# Side-chain swaps in a minibinder against a Micrococcales N-acetyltransferase

The target was an N-acetyltransferase from Micrococcales.

Target sequence: MTEPTGEGANDPTDDSPTTIEVVDNPARSRFELLDGGRVIGIASYAVVHAEGGGDGGDVDRVVFFHTEVDPEYEGRGLAGRLADFALSSTVAAGRQIVALCPYIKVYLRRHPEPYAAHVVRPTDADVDAADEAARAAAG

Starting binder sequence: QEAEELIKILIEFAAKLLRRFLRDAPKKSFKDFFRMFQELSELVMYNDEAYEYLMRMYNLFFKLFRKKYKKQ

All structures and outcomes were computed rather than measured, so each statement about binding is a prediction drawn from a modelled interface.

## Phe62→Tyr

With Phe62→Tyr in helix 3, the binder was predicted to bind worse than the starting design. Tyrosine lay against target Phe65, His66 and Ala134 just as phenylalanine had, so the contacts did not explain the decline. The added hydroxyl may have been poorly accommodated in a largely nonpolar spot. The starting sequence remained the working design.

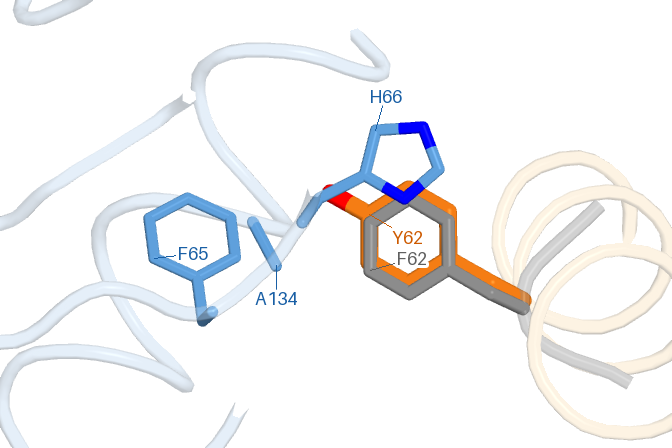
Binder Phe62→Tyr beside target Phe65, His66 and Ala134, with the old side chain in gray, the new one in orange and target residues in blue. Dashes in these pictures mark polar contacts in a single prediction; the description keeps to bonds found in a majority of the models.

## Ser41→Glu, Tyr46→Asp and Leu54→Gln

The modelled interface deteriorated when Ser41→Glu, Tyr46→Asp and Leu54→Gln were combined. In binder helix 2, Glu41 replaced serine's hydrogen bond to target Lys105 with a salt bridge, but neighbouring Glu42 lost its own bridge to that lysine. Asp46, in the following loop, only grazed target Arg109, against which tyrosine had packed. Position 54 in helix 3 stayed marginal. The new charge pair may simply have displaced an existing one, and the mutant was dropped.

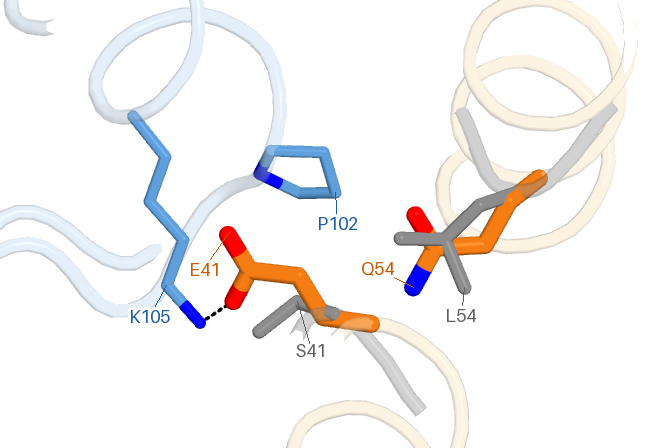
Binder Ser41→Glu and Leu54→Gln with target Pro102 and Lys105.

## Lys31→Glu, Tyr58→His and Arg66→Gln

Together, Lys31→Glu, Tyr58→His and Arg66→Gln were predicted to be tolerated, with no clear gain. Glu31 in binder helix 2 kept contact with target Val127 but lost Asp131 and the salt bridge to Asp128. In helix 3, His58 lacked tyrosine's hydrogen bond to the target Phe65 backbone, while Gln66 exchanged a bridge to target Glu68 for a hydrogen bond to the Ala134 backbone. Losses and gains may have offset each other, and the working design was unchanged.

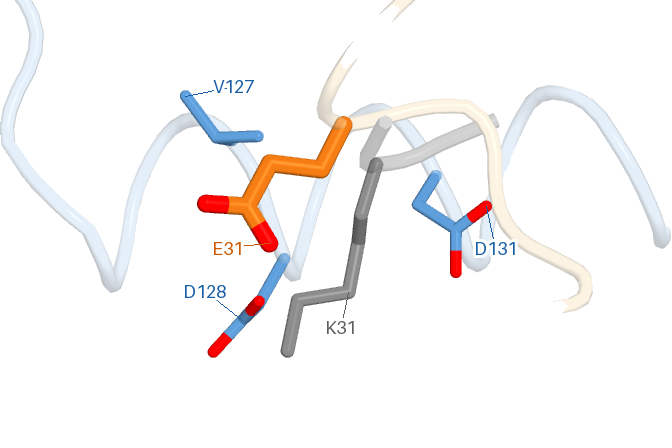
Binder Lys31→Glu with target Val127, Asp128 and Asp131.

## Ser41→Leu

Ser41→Leu left predicted binding about the same. Leucine could not hydrogen-bond to target Lys105, but it rested against that residue and also reached Pro102. Binder Glu42 again lost its salt bridge to Lys105. Extra nonpolar contact appeared to balance the polar losses, and the swap was not kept.

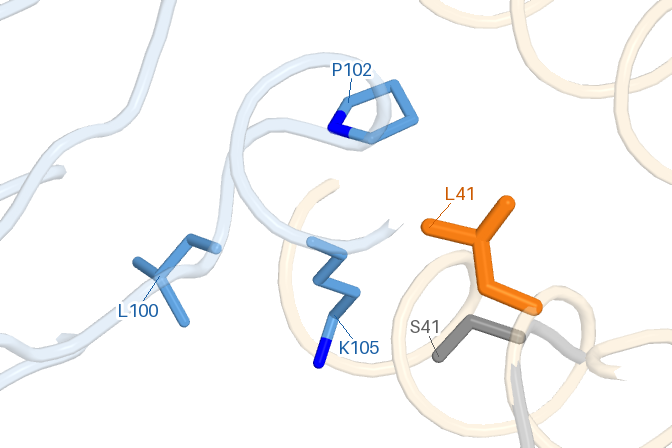
Binder Ser41→Leu with target Leu100, Pro102 and Lys105.

## Phe34→Arg

By the model, the Phe34→Arg mutant was far less likely to bind, and it could not be placed reliably on the target. The original ring, on binder helix 2, had nestled among target Phe65, Leu100, Val127 and Ala130. A charged group was probably a poor fit for this hydrophobic pocket. Phe34 was retained.

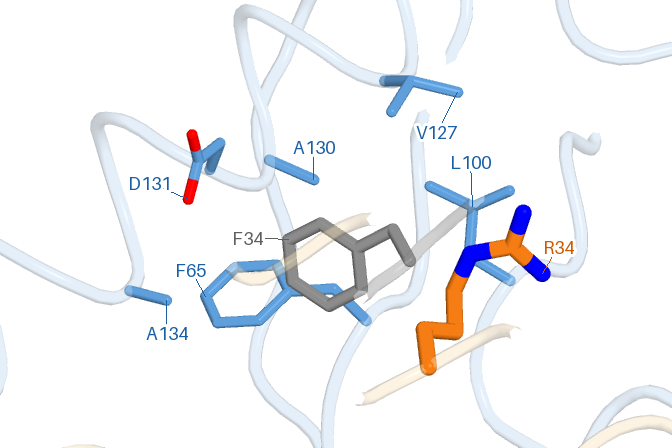
Binder Phe34→Arg with target Phe65, Leu100, Val127, Ala130, Asp131 and Ala134.

## Phe62→Thr

Phe62→Thr was predicted to be severely damaging. Phenylalanine had spanned target Phe65 and His66, on a strand, and Ala134, on a helix, whereas threonine only brushed His66. The short, polar side chain presumably left this surface uncovered, and it was rejected.

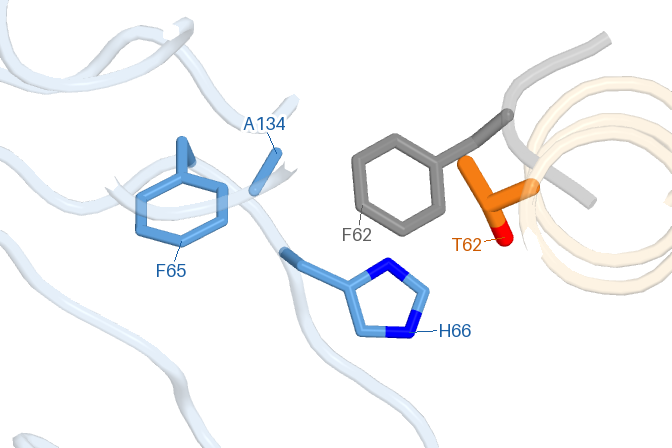
Binder Phe62→Thr with target Phe65, His66 and Ala134.

## Phe62→Leu

The modelled interface held roughly steady with Phe62→Leu. Leucine packed against target His66 without reaching Phe65 or Ala134. Elsewhere, binder Met45 and Leu54 settled against target Val106 and Pro102, and binder Lys28 gained a backbone hydrogen bond to target Arg135, which may have compensated. Set beside tyrosine and threonine, leucine suggested that a sizeable, fully nonpolar side chain mattered more than an aromatic ring. The working design kept Phe62.

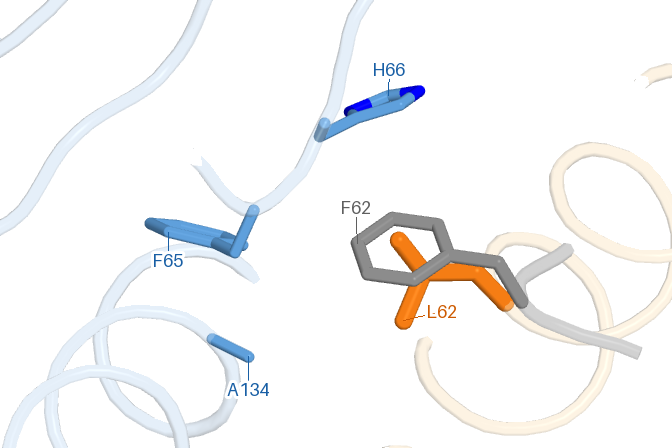
Binder Phe62→Leu with target Phe65, His66 and Ala134.

## Phe30→Glu, Phe62→Ser and Tyr69→Leu

The mutant carrying Phe30→Glu, Phe62→Ser and Tyr69→Leu was predicted to bind far worse, and no dependable pose emerged. Phe30, in binder helix 2, had lain across target Asp131, Ala134 and Arg135, and Tyr69, in helix 3, had also touched Arg135. Serine probably shared threonine's shortcomings at position 62, and Glu30 may have been repelled by Asp131, but the effects could not be separated. None of the swaps was kept.

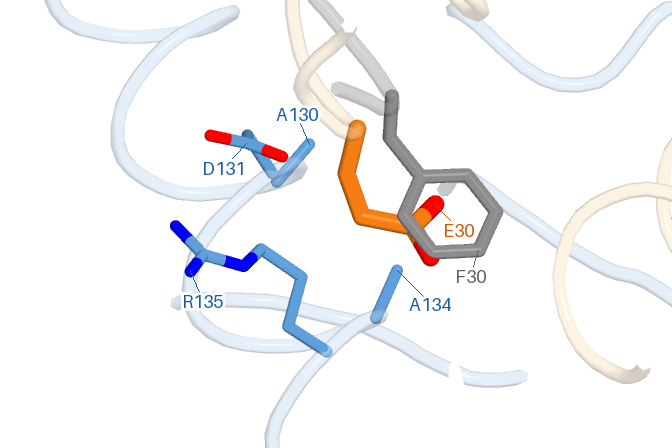
Binder Phe30→Glu, with the mutant laid onto the earlier design's pose, beside target Ala130, Asp131, Ala134 and Arg135.

## Asn59→Arg

Asn59→Arg in helix 3 made binding less likely in the model. Asparagine had only skimmed target His66 and Thr67, while arginine extended to form a salt bridge with target Glu74. Binder Ser41 lost its hydrogen bond to target Lys105, but that had also happened without penalty in the Phe62→Leu mutant. The contacts gave no clear explanation, and Asn59 stayed.

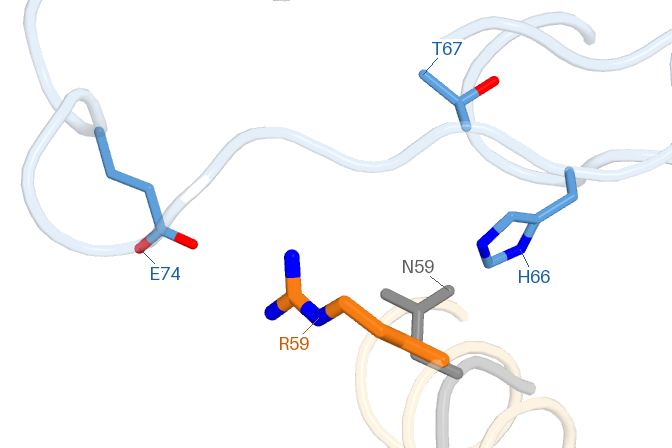
Binder Asn59→Arg with target His66, Thr67 and Glu74.

## Arg66→Met

The modelled interface improved with Arg66→Met in helix 3. Arginine had formed a salt bridge with target Glu68 and touched Ala138; methionine gave up the bridge and covered both Ala137 and Ala138. Binder Lys63 came to rest against Glu68, while the Ser41 hydrogen bond and Tyr69's contact with target Arg135 disappeared. A flexible, nonpolar side chain plausibly suited this alanine-rich stretch of target helix better than a charged one. This mutant became the working design.

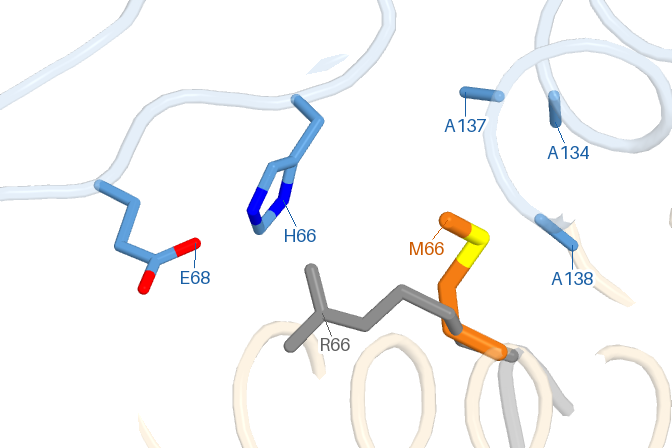
Binder Arg66→Met with target His66, Glu68, Ala134, Ala137 and Ala138.

## Phe34→Lys, Leu54→Ile and Met55→Ala

Combining Phe34→Lys, Leu54→Ile and Met55→Ala was predicted to be highly damaging relative to the Met66 design. Lys34 hydrogen-bonded to the target Phe65 backbone and still touched Leu100 and Val127, but no longer packed against Phe65 or Ala130. In binder helix 3, Ile54 made no lasting contact, and Ala55 kept target Pro102 but lost Tyr103. A charge in the pocket was a likely contributor, given the Arg34 result, although the other swaps may have added to the cost. The mutant was discarded.

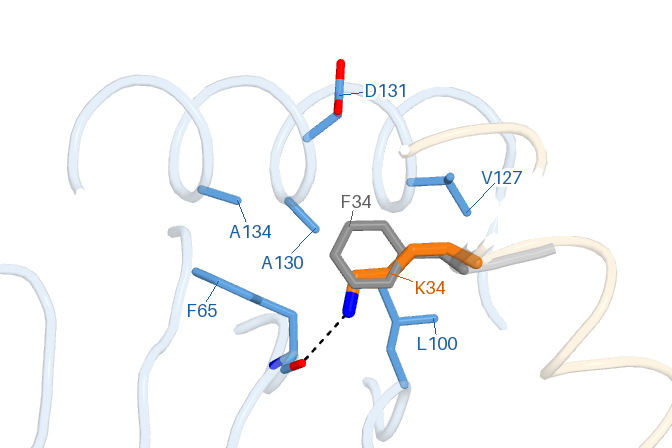
Binder Phe34→Lys with target Phe65, Leu100, Val127, Ala130, Asp131 and Ala134.

## Phe34→Tyr, Leu54→Tyr and Lys70→Glu

With Phe34→Tyr, Leu54→Tyr and Lys70→Glu, the modelled interface deteriorated sharply. Tyr34 kept target Leu100 and Val127 but lost Phe65 and Ala130, and nearby binder Phe30 shifted off target Ala134 and Arg135. In helix 3, Tyr54 and Glu70 made firmer contact with target Pro102 and Ala138, respectively. The pattern suggested that even a hydroxyl could disturb the pocket, though Tyr34 was not tested alone. The working design stood.

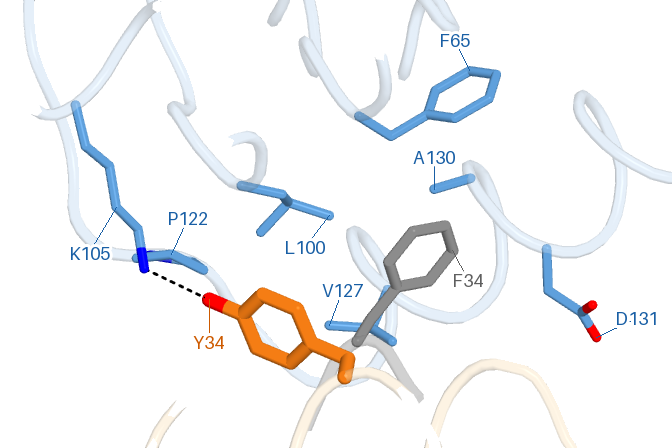
Binder Phe34→Tyr with target Phe65, Leu100, Lys105, Pro122, Val127, Ala130 and Asp131.

## Phe34→Met, Arg35→Met and Phe62→Asp

Phe34→Met, Arg35→Met and Phe62→Asp gave a mutant that the model judged much less likely to bind. Of the target's pocket residues, Met34 touched only Leu100. Met35, next to it in helix 2, stayed against target Val127 but could not replace arginine's salt bridge to Asp124. Asp62 offered a hydrogen bond to target His66 in place of the ring's broad packing. Losing both phenylalanines probably removed much of the hydrophobic centre of the interface, and the mutant was set aside.

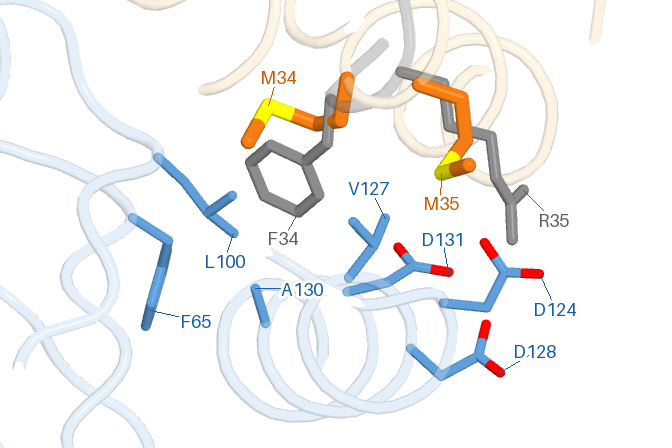
Binder Phe34→Met and Arg35→Met with target Phe65, Leu100, Asp124, Val127, Asp128, Ala130 and Asp131.

## Met55→Leu, Tyr69→Glu and Lys70→Phe

Predicted binding was far worse after Met55→Leu, Tyr69→Glu and Lys70→Phe, all in helix 3. Leu55 touched target Pro102 and Tyr103 as methionine had. Positions 69 and 70 lost only faint contact with target Ala138, and binder Arg35 left target Val127. These modest changes did not account for so large a decline. The swaps were not carried forward.

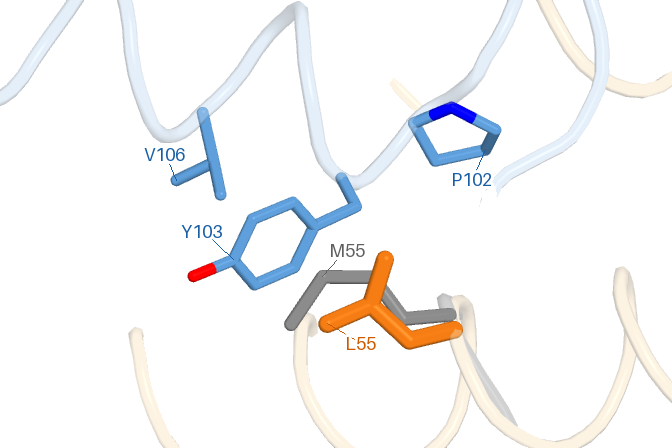
Binder Met55→Leu with target Pro102, Tyr103 and Val106.

## Lys27→Asp, Met45→Lys and Glu52→Asp

As a set, Lys27→Asp, Met45→Lys and Glu52→Asp were predicted to be advantageous. Neither binder position 27, in a loop, nor position 52, in helix 3, touched the target consistently before or after. Lys45, in the loop between helices 2 and 3, kept the backbone hydrogen bond to target Arg109 but lost methionine's packing against Lys105 and Arg109. Binder Asp48 also lost its bridge to Arg109, pairing with target Arg110 in this design. The contacts did not explain the gain, and no single swap could be credited. All three joined Met66 in the working design.

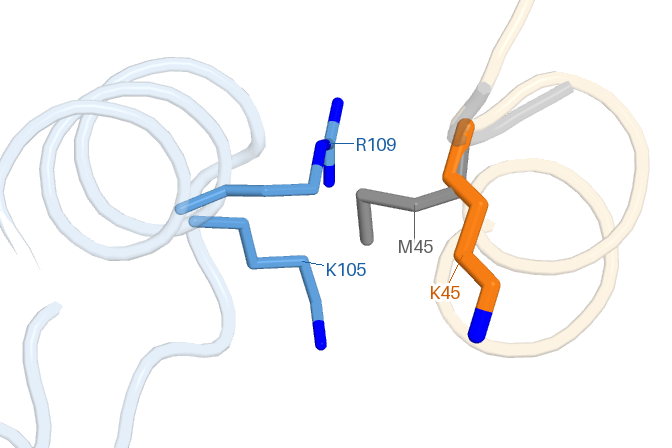
Binder Met45→Lys with target Lys105 and Arg109.

## Ser41→Leu, Tyr51→Gln and Phe62→Tyr

Against the updated working design, Ser41→Leu, Tyr51→Gln and Phe62→Tyr caused a large deterioration of the modelled interface. Leu41 again reached target Pro102. Gln51, in helix 3, kept target Val106 and hydrogen-bonded to Arg109, but lost tyrosine's packing and backbone hydrogen bond at Pro102. Tyr62 no longer touched target Ala134. Earlier, Leu41 alone had been neutral and Tyr62 alone unfavourable, so suspicion fell on Tyr62 and possibly Gln51. The mutant was rejected.

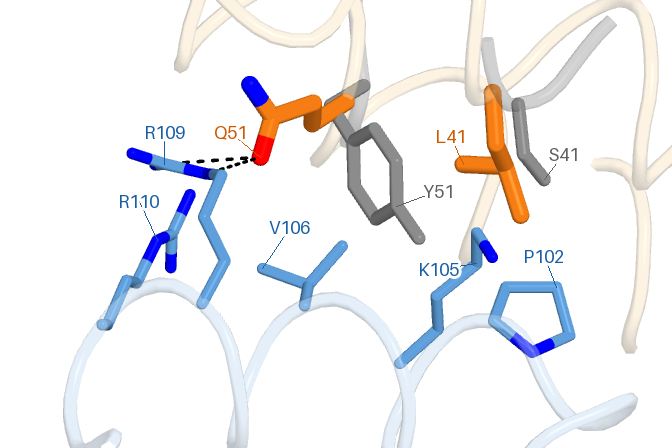
Binder Tyr51→Gln and Ser41→Leu with target Pro102, Lys105, Val106, Arg109 and Arg110.

## Gln38→Gly

Gln38→Gly in helix 2 was predicted to be tolerated, leaving the interface about as favourable as before. Glutamine had packed against target Leu100 and hydrogen-bonded to its backbone and to Lys105; glycine kept only a faint contact with Lys105. Binder Ser41 regained its hydrogen bond to that lysine, perhaps making up part of the loss. With no improvement, Gln38 was retained.

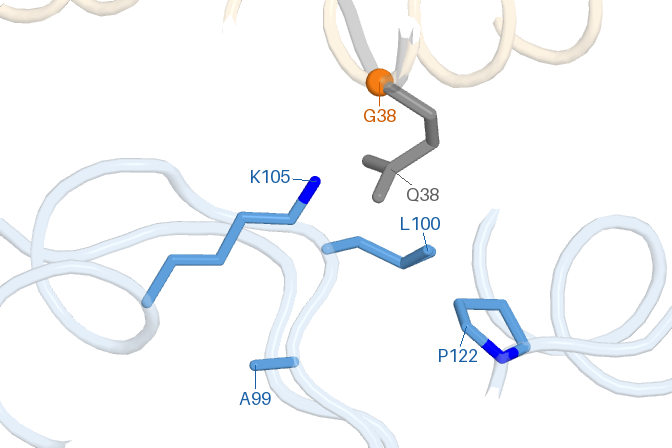
Binder Gln38→Gly with target Ala99, Leu100, Lys105 and Pro122.

## The resulting design

The best design carried Lys27→Asp, Met45→Lys, Glu52→Asp and Arg66→Met. It was predicted to bind far better than the starting binder, and its interface was modelled with confidence.

Final binder sequence: QEAEELIKILIEFAAKLLRRFLRDAPDKSFKDFFRMFQELSELVKYNDEAYDYLMRMYNLFFKLFMKKYKKQ

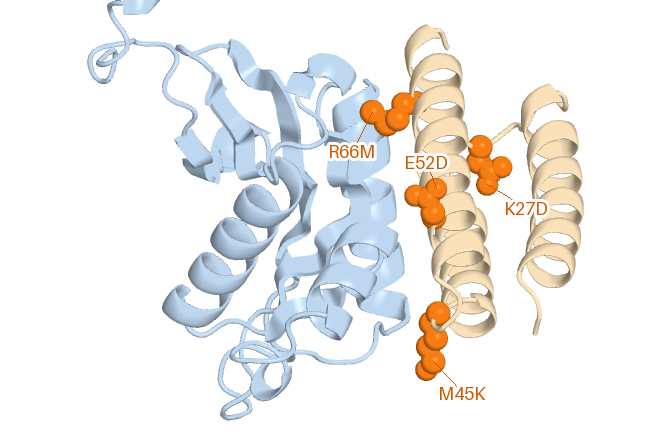
The whole final complex, with the target in pale blue, the binder in pale orange and side chains that differ from the start as orange spheres.

## What the predictions favoured

The predictions favoured a hydrophobic centre built on binder positions 34 and 62. Position 34 did best with phenylalanine among target Phe65, Leu100, Val127 and Ala130; every mutant that replaced it fared far worse, although only arginine was tested alone. Position 62 called for a sizeable nonpolar side chain against target His66, either phenylalanine or leucine. At position 66, methionine over target Ala137 and Ala138 was preferred to arginine.

Around this centre, the best design kept binder Phe30 against target Ala134 and Arg135, and Tyr51, Met55 and Tyr58 around target Pro102. Binder Lys31, Arg35 and Lys63 paired with target Asp128, Asp124 and Glu68, and binder Asp48 with target Arg110. These roles were not tested in isolation, and Asp27, Lys45 and Asp52 were supported only as a group. Binder positions 38 and 41 were more permissive, accepting glycine and leucine, respectively.

The model argued against charge at position 34, and against small polar side chains or an added hydroxyl at position 62. It also gave little reason to pursue salt bridges for their own sake: mutants that added one at position 41 or 59 were predicted to bind worse, while the swap that traded one for nonpolar packing at position 66 was predicted to bind better.